Side-chain substitutions in a minibinder against a DUF1937 family protein

The starting design is a 94-residue minibinder that lays two helices against its target, a DUF1937 family protein from Halodesulfovibrio. Every structure and effect described here comes from computational prediction, not measurement.

Target sequence: MLKVFIACPYTQSDKSICHEQFLVATQLASDIIASDAAAFSPVTHGHPIITQRSDSSMSWKNLRKQSLSFHNWADALLVVDLPSTSECAVIQEDIALFREAEKPVRFIDPSHIQNQLNTLLEEFKRSKLSRL

Starting design: GLSAEDRREFYREVFRENSRYWEELARLGKKREAKRLLSLYREFWKAFREYSRSGGKDSKRLREAIRRLMDFLEKSGSEEARRFAEVLRRFLRQ

In silico complex, binder last:
């Protein structure tokens, strides 16, 4: 089974924006799972945890450490292309780590997931088979 | 300097070209070149972030990072490297 890591920006300082980012990451994860693949997103996991607490200044470095453990699990990185994506250091680190591991990295436009996803998942499946 | 929207589009173009060329190098087994590209892209991104934080006003480090990346790309012979270099060259003309 193909295993996909989803990198999506998360603007914790703006509650409305981070909620929209959570919904985008969740829709993408849902579509991947519906296509008979596995998906993990730090945003879909972390957003309910973060919003369960009232302390908006808390450092979530332990959530990042947990998310990094899923890099070994994943076969591929799928990056959600939102306006803030280019400014997100966490996403740039994910990209670098997946490339160093020789795992494929692709961007997806979240406003047109259905037009792109099957092609991207097939590319990921081909890449995984060539590494075996 | 470029507007916020134009800076984002420039970054997206650079990211797409970098990804395409990196995959080509990996497919051809050119591991040293792929590793060098990764390092140059990290330098580009750091410089781009500083440029973006200045509101597009302080481009000195970005232009230096672009120049180093273009020098690397121009040593290739591939169409992927040429396309990537052209995106970067357009920025330098502005």

On the binder's first helix, Arg8 rests on target Pro83, Tyr11 meets Ser86 and hydrogen-bonds to Gln92, and Phe15 lies against Ile95 and Phe107. Ser19 hydrogen-bonds to target Arg99, Trp22 covers Arg99 and Glu102, and Arg12 and Glu23 form salt bridges with Asp81 and Arg106, respectively.

On the second helix, Lys31 pairs with target Glu102 and Arg42 with Glu100. Leu38 touches Arg99 and Glu100, while Trp45 meets Ala89 and Gln92 and hydrogen-bonds to the Ser86 backbone. Throughout, the residues cited below position 50 are the binder's, and those above 80 are the target's.

Computed for serine 19 to phenylalanine with tryptophan 22 to glutamate: weaker binding. The variant has no reliable pose. It removes a hydroxyl and a ring that both engaged Arg99, and either loss could matter.

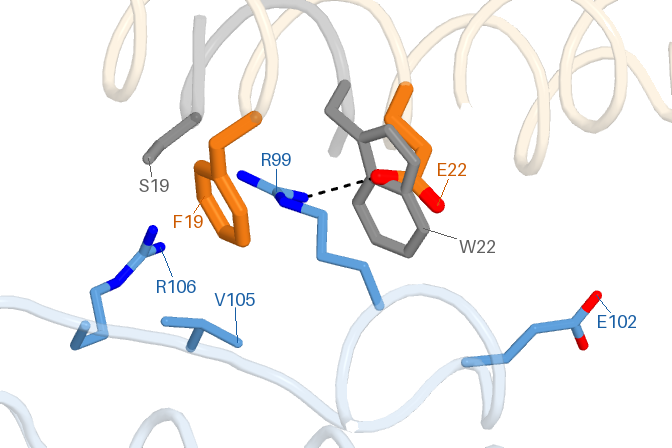
Serine 19 to phenylalanine and tryptophan 22 to glutamate near target Arg99 and Glu102, with old side chains gray, new ones orange and target residues blue. Here and below, any dashes link polar atoms that lie close in one sampled model; the discussion ignores those that don't recur across predictions.

With tryptophan 22 to tyrosine and glutamate 23 to methionine, predicted binding goes down. The ring beside Arg99 shrinks and the charge paired with Arg106 disappears, but the placement is too uncertain to reveal new contacts.

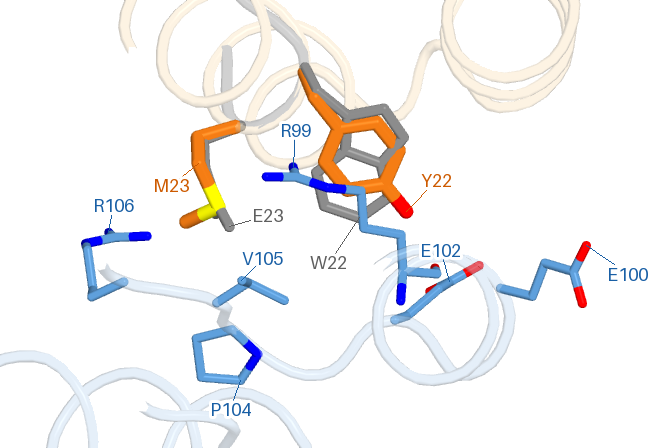
Tryptophan 22 to tyrosine and glutamate 23 to methionine, overlaid on the earlier pose near target Arg99, Glu102 and Arg106.

In the variant combining phenylalanine 15 to leucine, arginine 16 to methionine, glutamate 23 to aspartate and leucine 38 to tyrosine, interaction is predicted to be disfavoured. No dependable pose emerges. Arg16 had no stable contact, so changes at the other three positions are likelier causes.

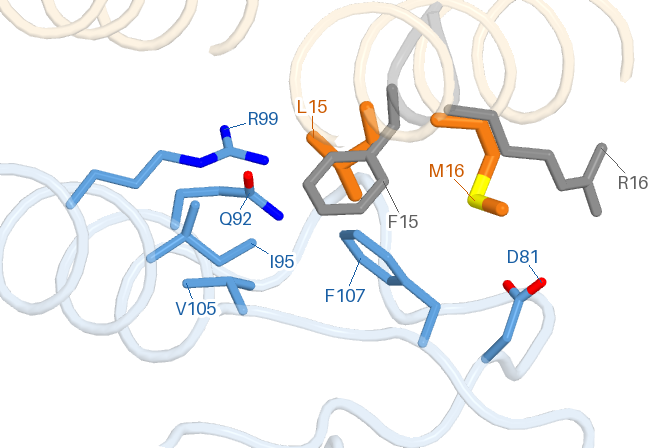
Phenylalanine 15 to leucine and arginine 16 to methionine near target Ile95 and Phe107.

For tyrosine 11 to glutamine with lysine 46 to alanine, computed binding is much tighter, and this variant becomes the incumbent, the best design so far and the basis for further substitutions. Gln11 hydrogen-bonds to the Ser86 backbone, whereas tyrosine bonded to Gln92. Arg8 gains packing on Glu87, and Phe15 on Ser86 and Gln92, although Ser19 and Trp45 lose their hydrogen bonds. Position 46 has no lasting contact either way, which suggests, without isolating the effect, that the slimmer amide lets the helix settle better.

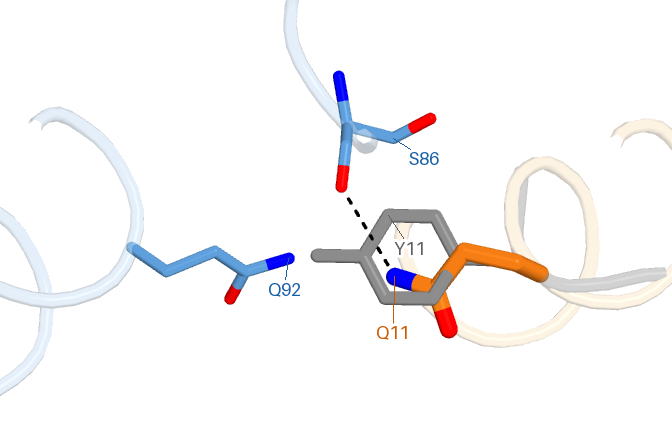
Tyrosine 11 to glutamine near target Ser86 and Gln92, with the old binder overlaid on the new pose.

With leucine 38 to lysine and arginine 49 to tyrosine, predicted binding drops sharply. The binder cannot be placed with confidence. Leu38 now packs against Ala96, Arg99 and Glu100 in the incumbent, while Arg49 only grazes Ala89, so a positive charge beside Arg99 is a plausible culprit.

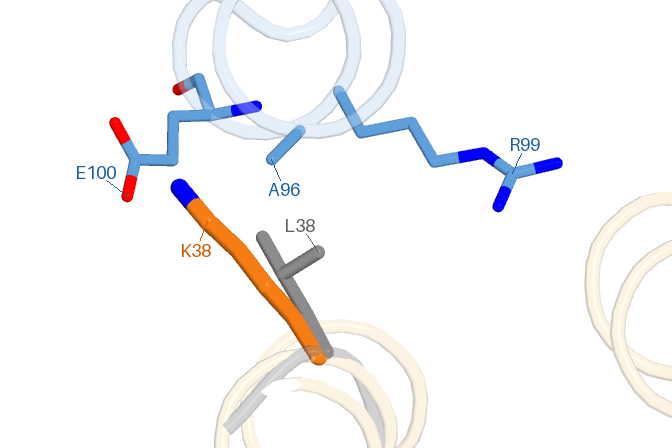
Leucine 38 to lysine, overlaid on the earlier pose near target Ala96, Arg99 and Glu100.

Under tryptophan 22 to tyrosine alone, modelled interaction is strongly favoured, and the substitution is kept. Both rings lie against Arg99, so the contacts do not explain the gain. The earlier loss involving Tyr22 may reflect its partner, Met23, or the different background.

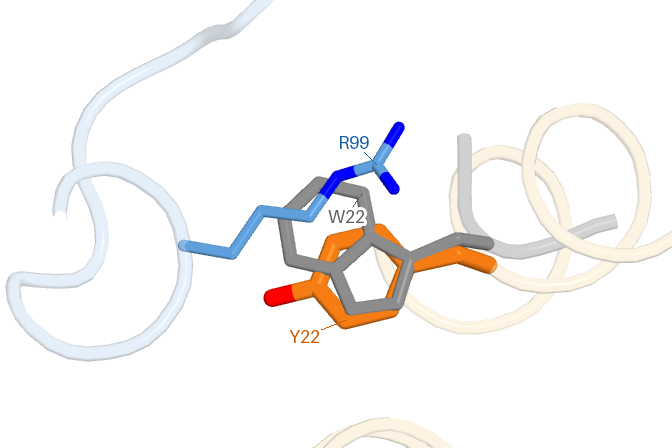
Tryptophan 22 to tyrosine beside target Arg99.

Computed for arginine 8 to histidine, glutamine 11 to histidine, arginine 12 to serine and tryptophan 45 to glutamine: much weaker binding. The substitutions disturb a salt bridge to Glu87, hydrogen bonds to Ser86 and ring packing on Glu87, Ala89 and Gln92 all at once. No trustworthy pose remains, and the blame cannot be divided.

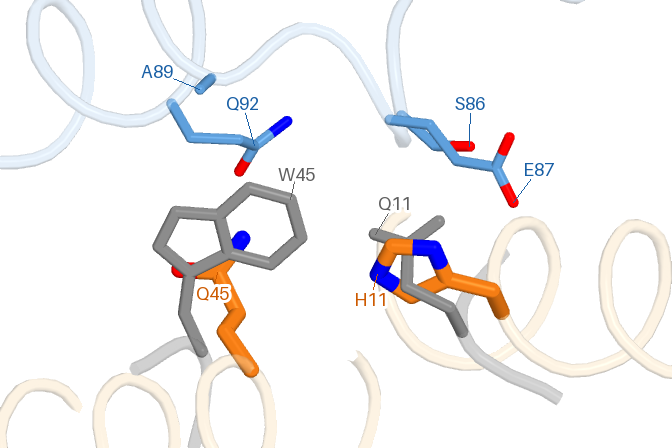
Glutamine 11 to histidine and tryptophan 45 to glutamine near target Ser86, Glu87, Ala89 and Gln92.

With glutamine 11 to asparagine and arginine 49 to asparagine, predicted binding stays about level, and the incumbent stands. Asn11 preserves the hydrogen bonds to the backbone and side chain of Ser86, suggesting that either amide serves. Position 49 loses only its glancing touch on Ala89, and Arg8 gives up its salt bridge.

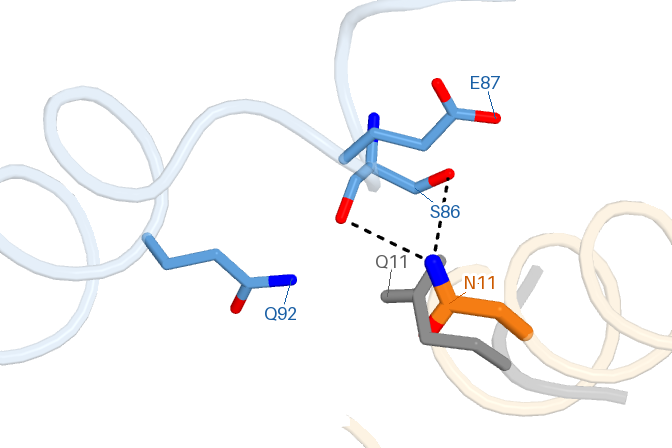
Glutamine 11 to asparagine near target Ser86, Glu87 and Gln92.

Under tryptophan 45 to phenylalanine, interaction is expected to be disfavoured. The smaller ring still meets Glu87, Ala89 and Gln92, so the cost may be indirect: Arg8 loses its salt bridge, Gln11 its bond to the Ser86 side chain, and binder Tyr41 a hydrogen bond to Gln92.

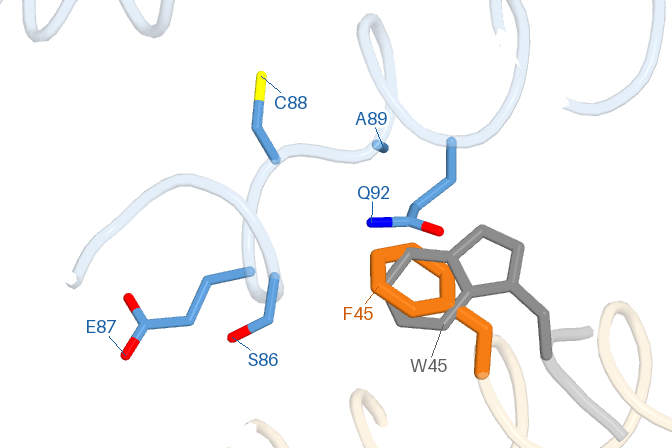
Tryptophan 45 to phenylalanine near target Glu87, Ala89 and Gln92.

For glutamate 23 to aspartate, computed binding is essentially unaltered, and Glu23 stays. Glutamate forms salt bridges with Arg99 and Arg106, which the shorter aspartate scarcely reaches. These bridges apparently add little, as is common where water competes for charges.

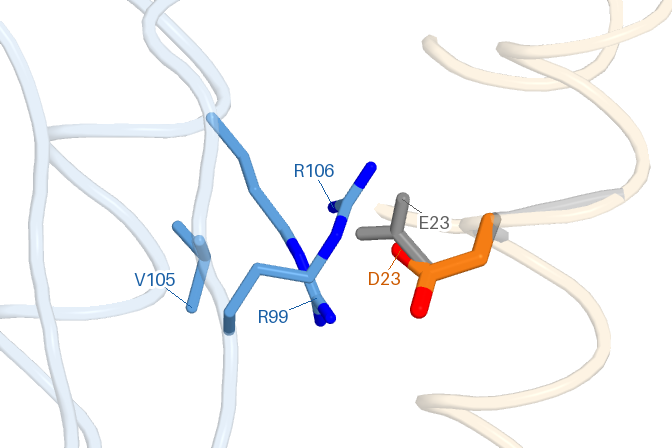
Glutamate 23 to aspartate near target Arg99 and Arg106.

With arginine 8 to histidine, predicted binding holds roughly steady, and the incumbent is retained. Histidine still rests on Glu87 and replaces the salt bridge with a hydrogen bond, so a full positive charge seems unnecessary here.

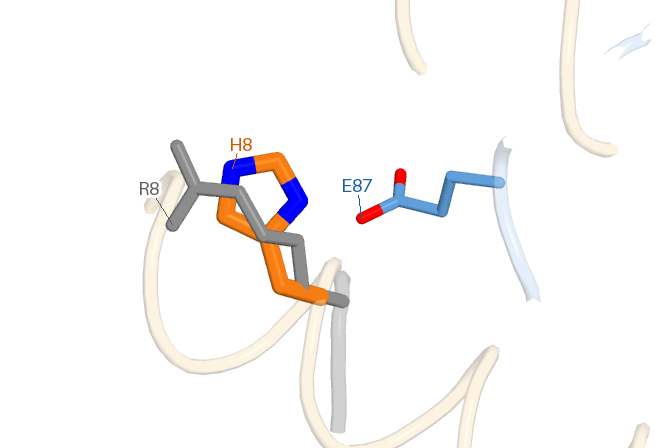
Arginine 8 to histidine beside target Glu87.

Under arginine 12 to isoleucine with leucine 38 to methionine, modelled interaction is strongly disfavoured. Position 12 merely brushes Pro83 and Ser86 before and after. Met38 keeps Arg99 and Glu100 but loses Ala96, hinting that this small hydrophobic contact matters, though Ile12 may share the blame.

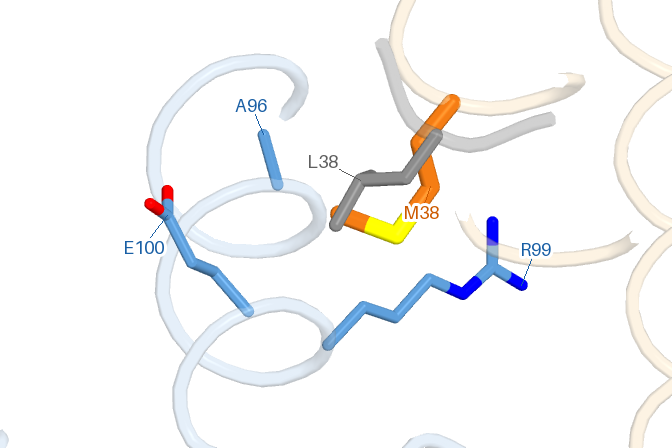
Leucine 38 to methionine near target Ala96, Arg99 and Glu100.

Computed for lysine 31 to histidine with leucine 38 to valine: much weaker binding. His31 loses the salt bridge to Glu102, and the short valine misses Ala96. Either loss could be responsible, and new packing of Arg42 on Ala96 evidently does not compensate.

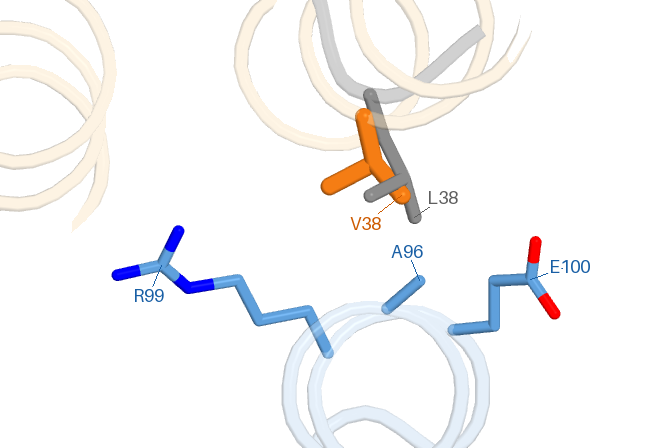
Leucine 38 to valine near target Ala96, Arg99 and Glu100.

With tyrosine 22 to threonine, predicted binding falls steeply. Threonine still touches Arg99, so the contacts alone give no explanation. Perhaps a flat ring covers arginine better than a small branched side chain does, with tyrosine fitting better than the bulkier tryptophan.

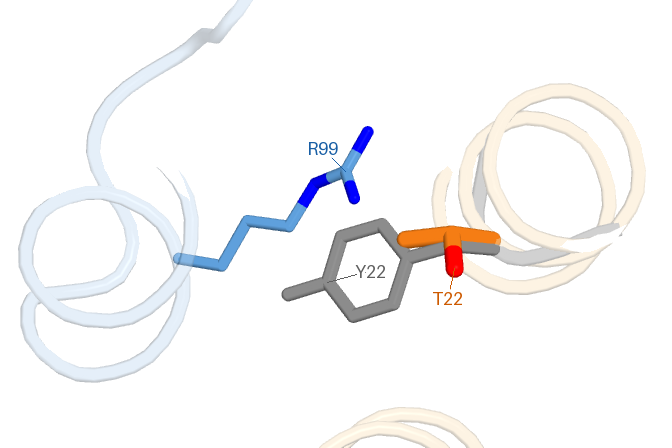
Tyrosine 22 to threonine beside target Arg99.

In the variant combining arginine 12 to tyrosine, serine 19 to asparagine, leucine 38 to isoleucine and tryptophan 45 to phenylalanine, interaction is predicted to be favoured, and all four enter the incumbent. Two marginal positions become engaged: Tyr12 hydrogen-bonds to Asp81 and lies on Leu82, Pro83 and Ser86, while Asn19 bonds to Arg99 and meets Phe107. Ile38 gives up Glu100 but holds Ala96 and Arg99. Phe45 keeps tryptophan's partners, and since it was unfavourable alone, the others may be offsetting its cost.

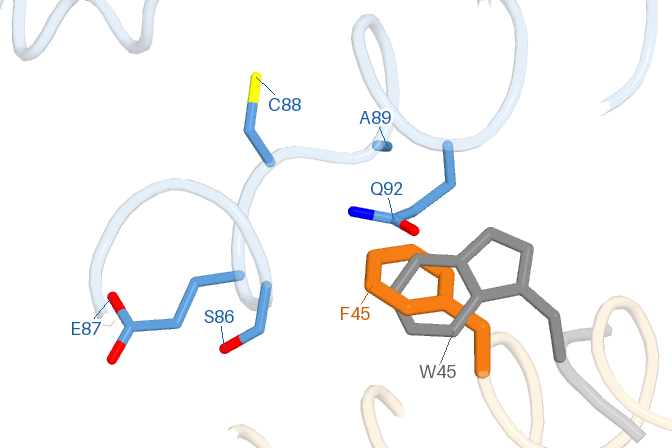
Tryptophan 45 to phenylalanine near target Ser86, Glu87, Ala89 and Gln92.

For tyrosine 12 to phenylalanine with asparagine 19 to glutamine, computed binding is weaker. Gln19 retains asparagine's contacts, whereas Phe12 loses the Asp81 bond and only skims Ser86. The likely inference is that the hydroxyl anchors the ring against the target.

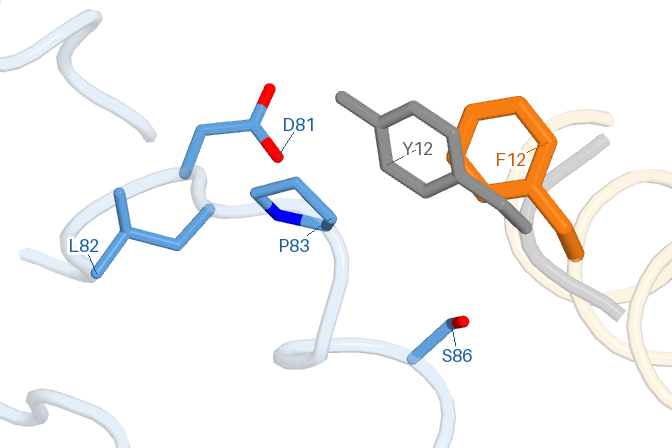
Tyrosine 12 to phenylalanine near target Asp81, Leu82, Pro83 and Ser86.

With arginine 8 to lysine and phenylalanine 15 to serine, predicted binding goes down. Lys8 touches Glu87 without a salt bridge. Phe15 spanned Thr85, Ser86, Gln92, Ile95 and Phe107, but serine hardly reaches even Ser86, and Tyr12 loses hold of Asp81 and Leu82. Because position 8 tolerated histidine, the missing ring is the likelier cause.

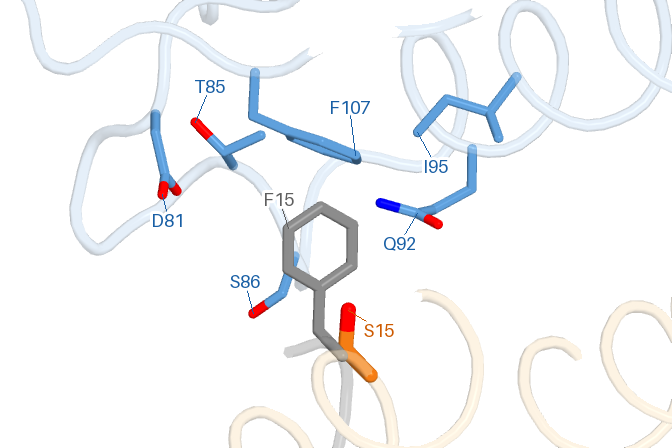
Phenylalanine 15 to serine near target Thr85, Ser86, Gln92, Ile95 and Phe107.

The best design overall carries Gln11, Tyr12, Asn19, Tyr22, Ile38, Phe45 and Ala46. Its interface is modelled with confidence, and its predicted binding is far better than that of the starting design.

Final design: GLSAEDRREFQYEVFRENNRYYEELARLGKKREAKRLISLYREFFAAFREYSRSGGKDSKRLREAIRRLMDFLEKSGSEEARRFAEVLRRFLRQ

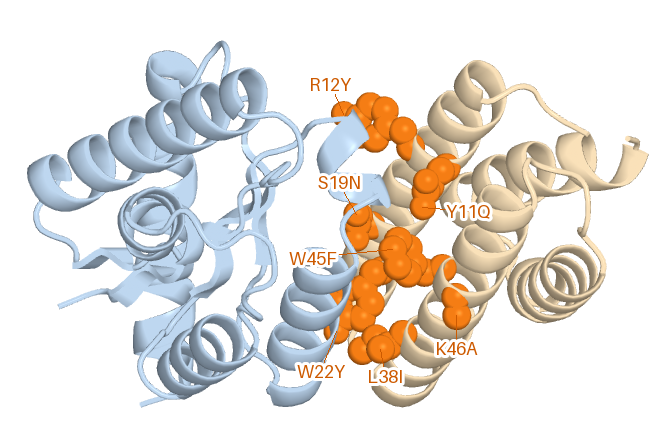
The final complex, with the target pale blue, the binder pale orange and side chains that differ from the start as orange spheres.

Against this target, the predictions favour a first helix that combines aromatic rings with amides. Tyrosine at binder position 22, against target Arg99, has the clearest support. Evidence from combined substitutions points to glutamine or asparagine at 11 for Ser86, tyrosine at 12 for Asp81, phenylalanine at 15 over Ile95 and Phe107, and an amide at 19 for Arg99. On the second helix, the predictions favour leucine or isoleucine at 38 to reach Ala96, an aromatic ring at 45 (tryptophan in the direct comparison), and possibly lysine at 31 for Glu102.

The salt bridges from positions 8 and 23 appear dispensable. The predictions argue against threonine at 22 and, less certainly, against smaller side chains at 15, removal of the hydroxyl at 12, and lysine, methionine, valine or tyrosine at 38.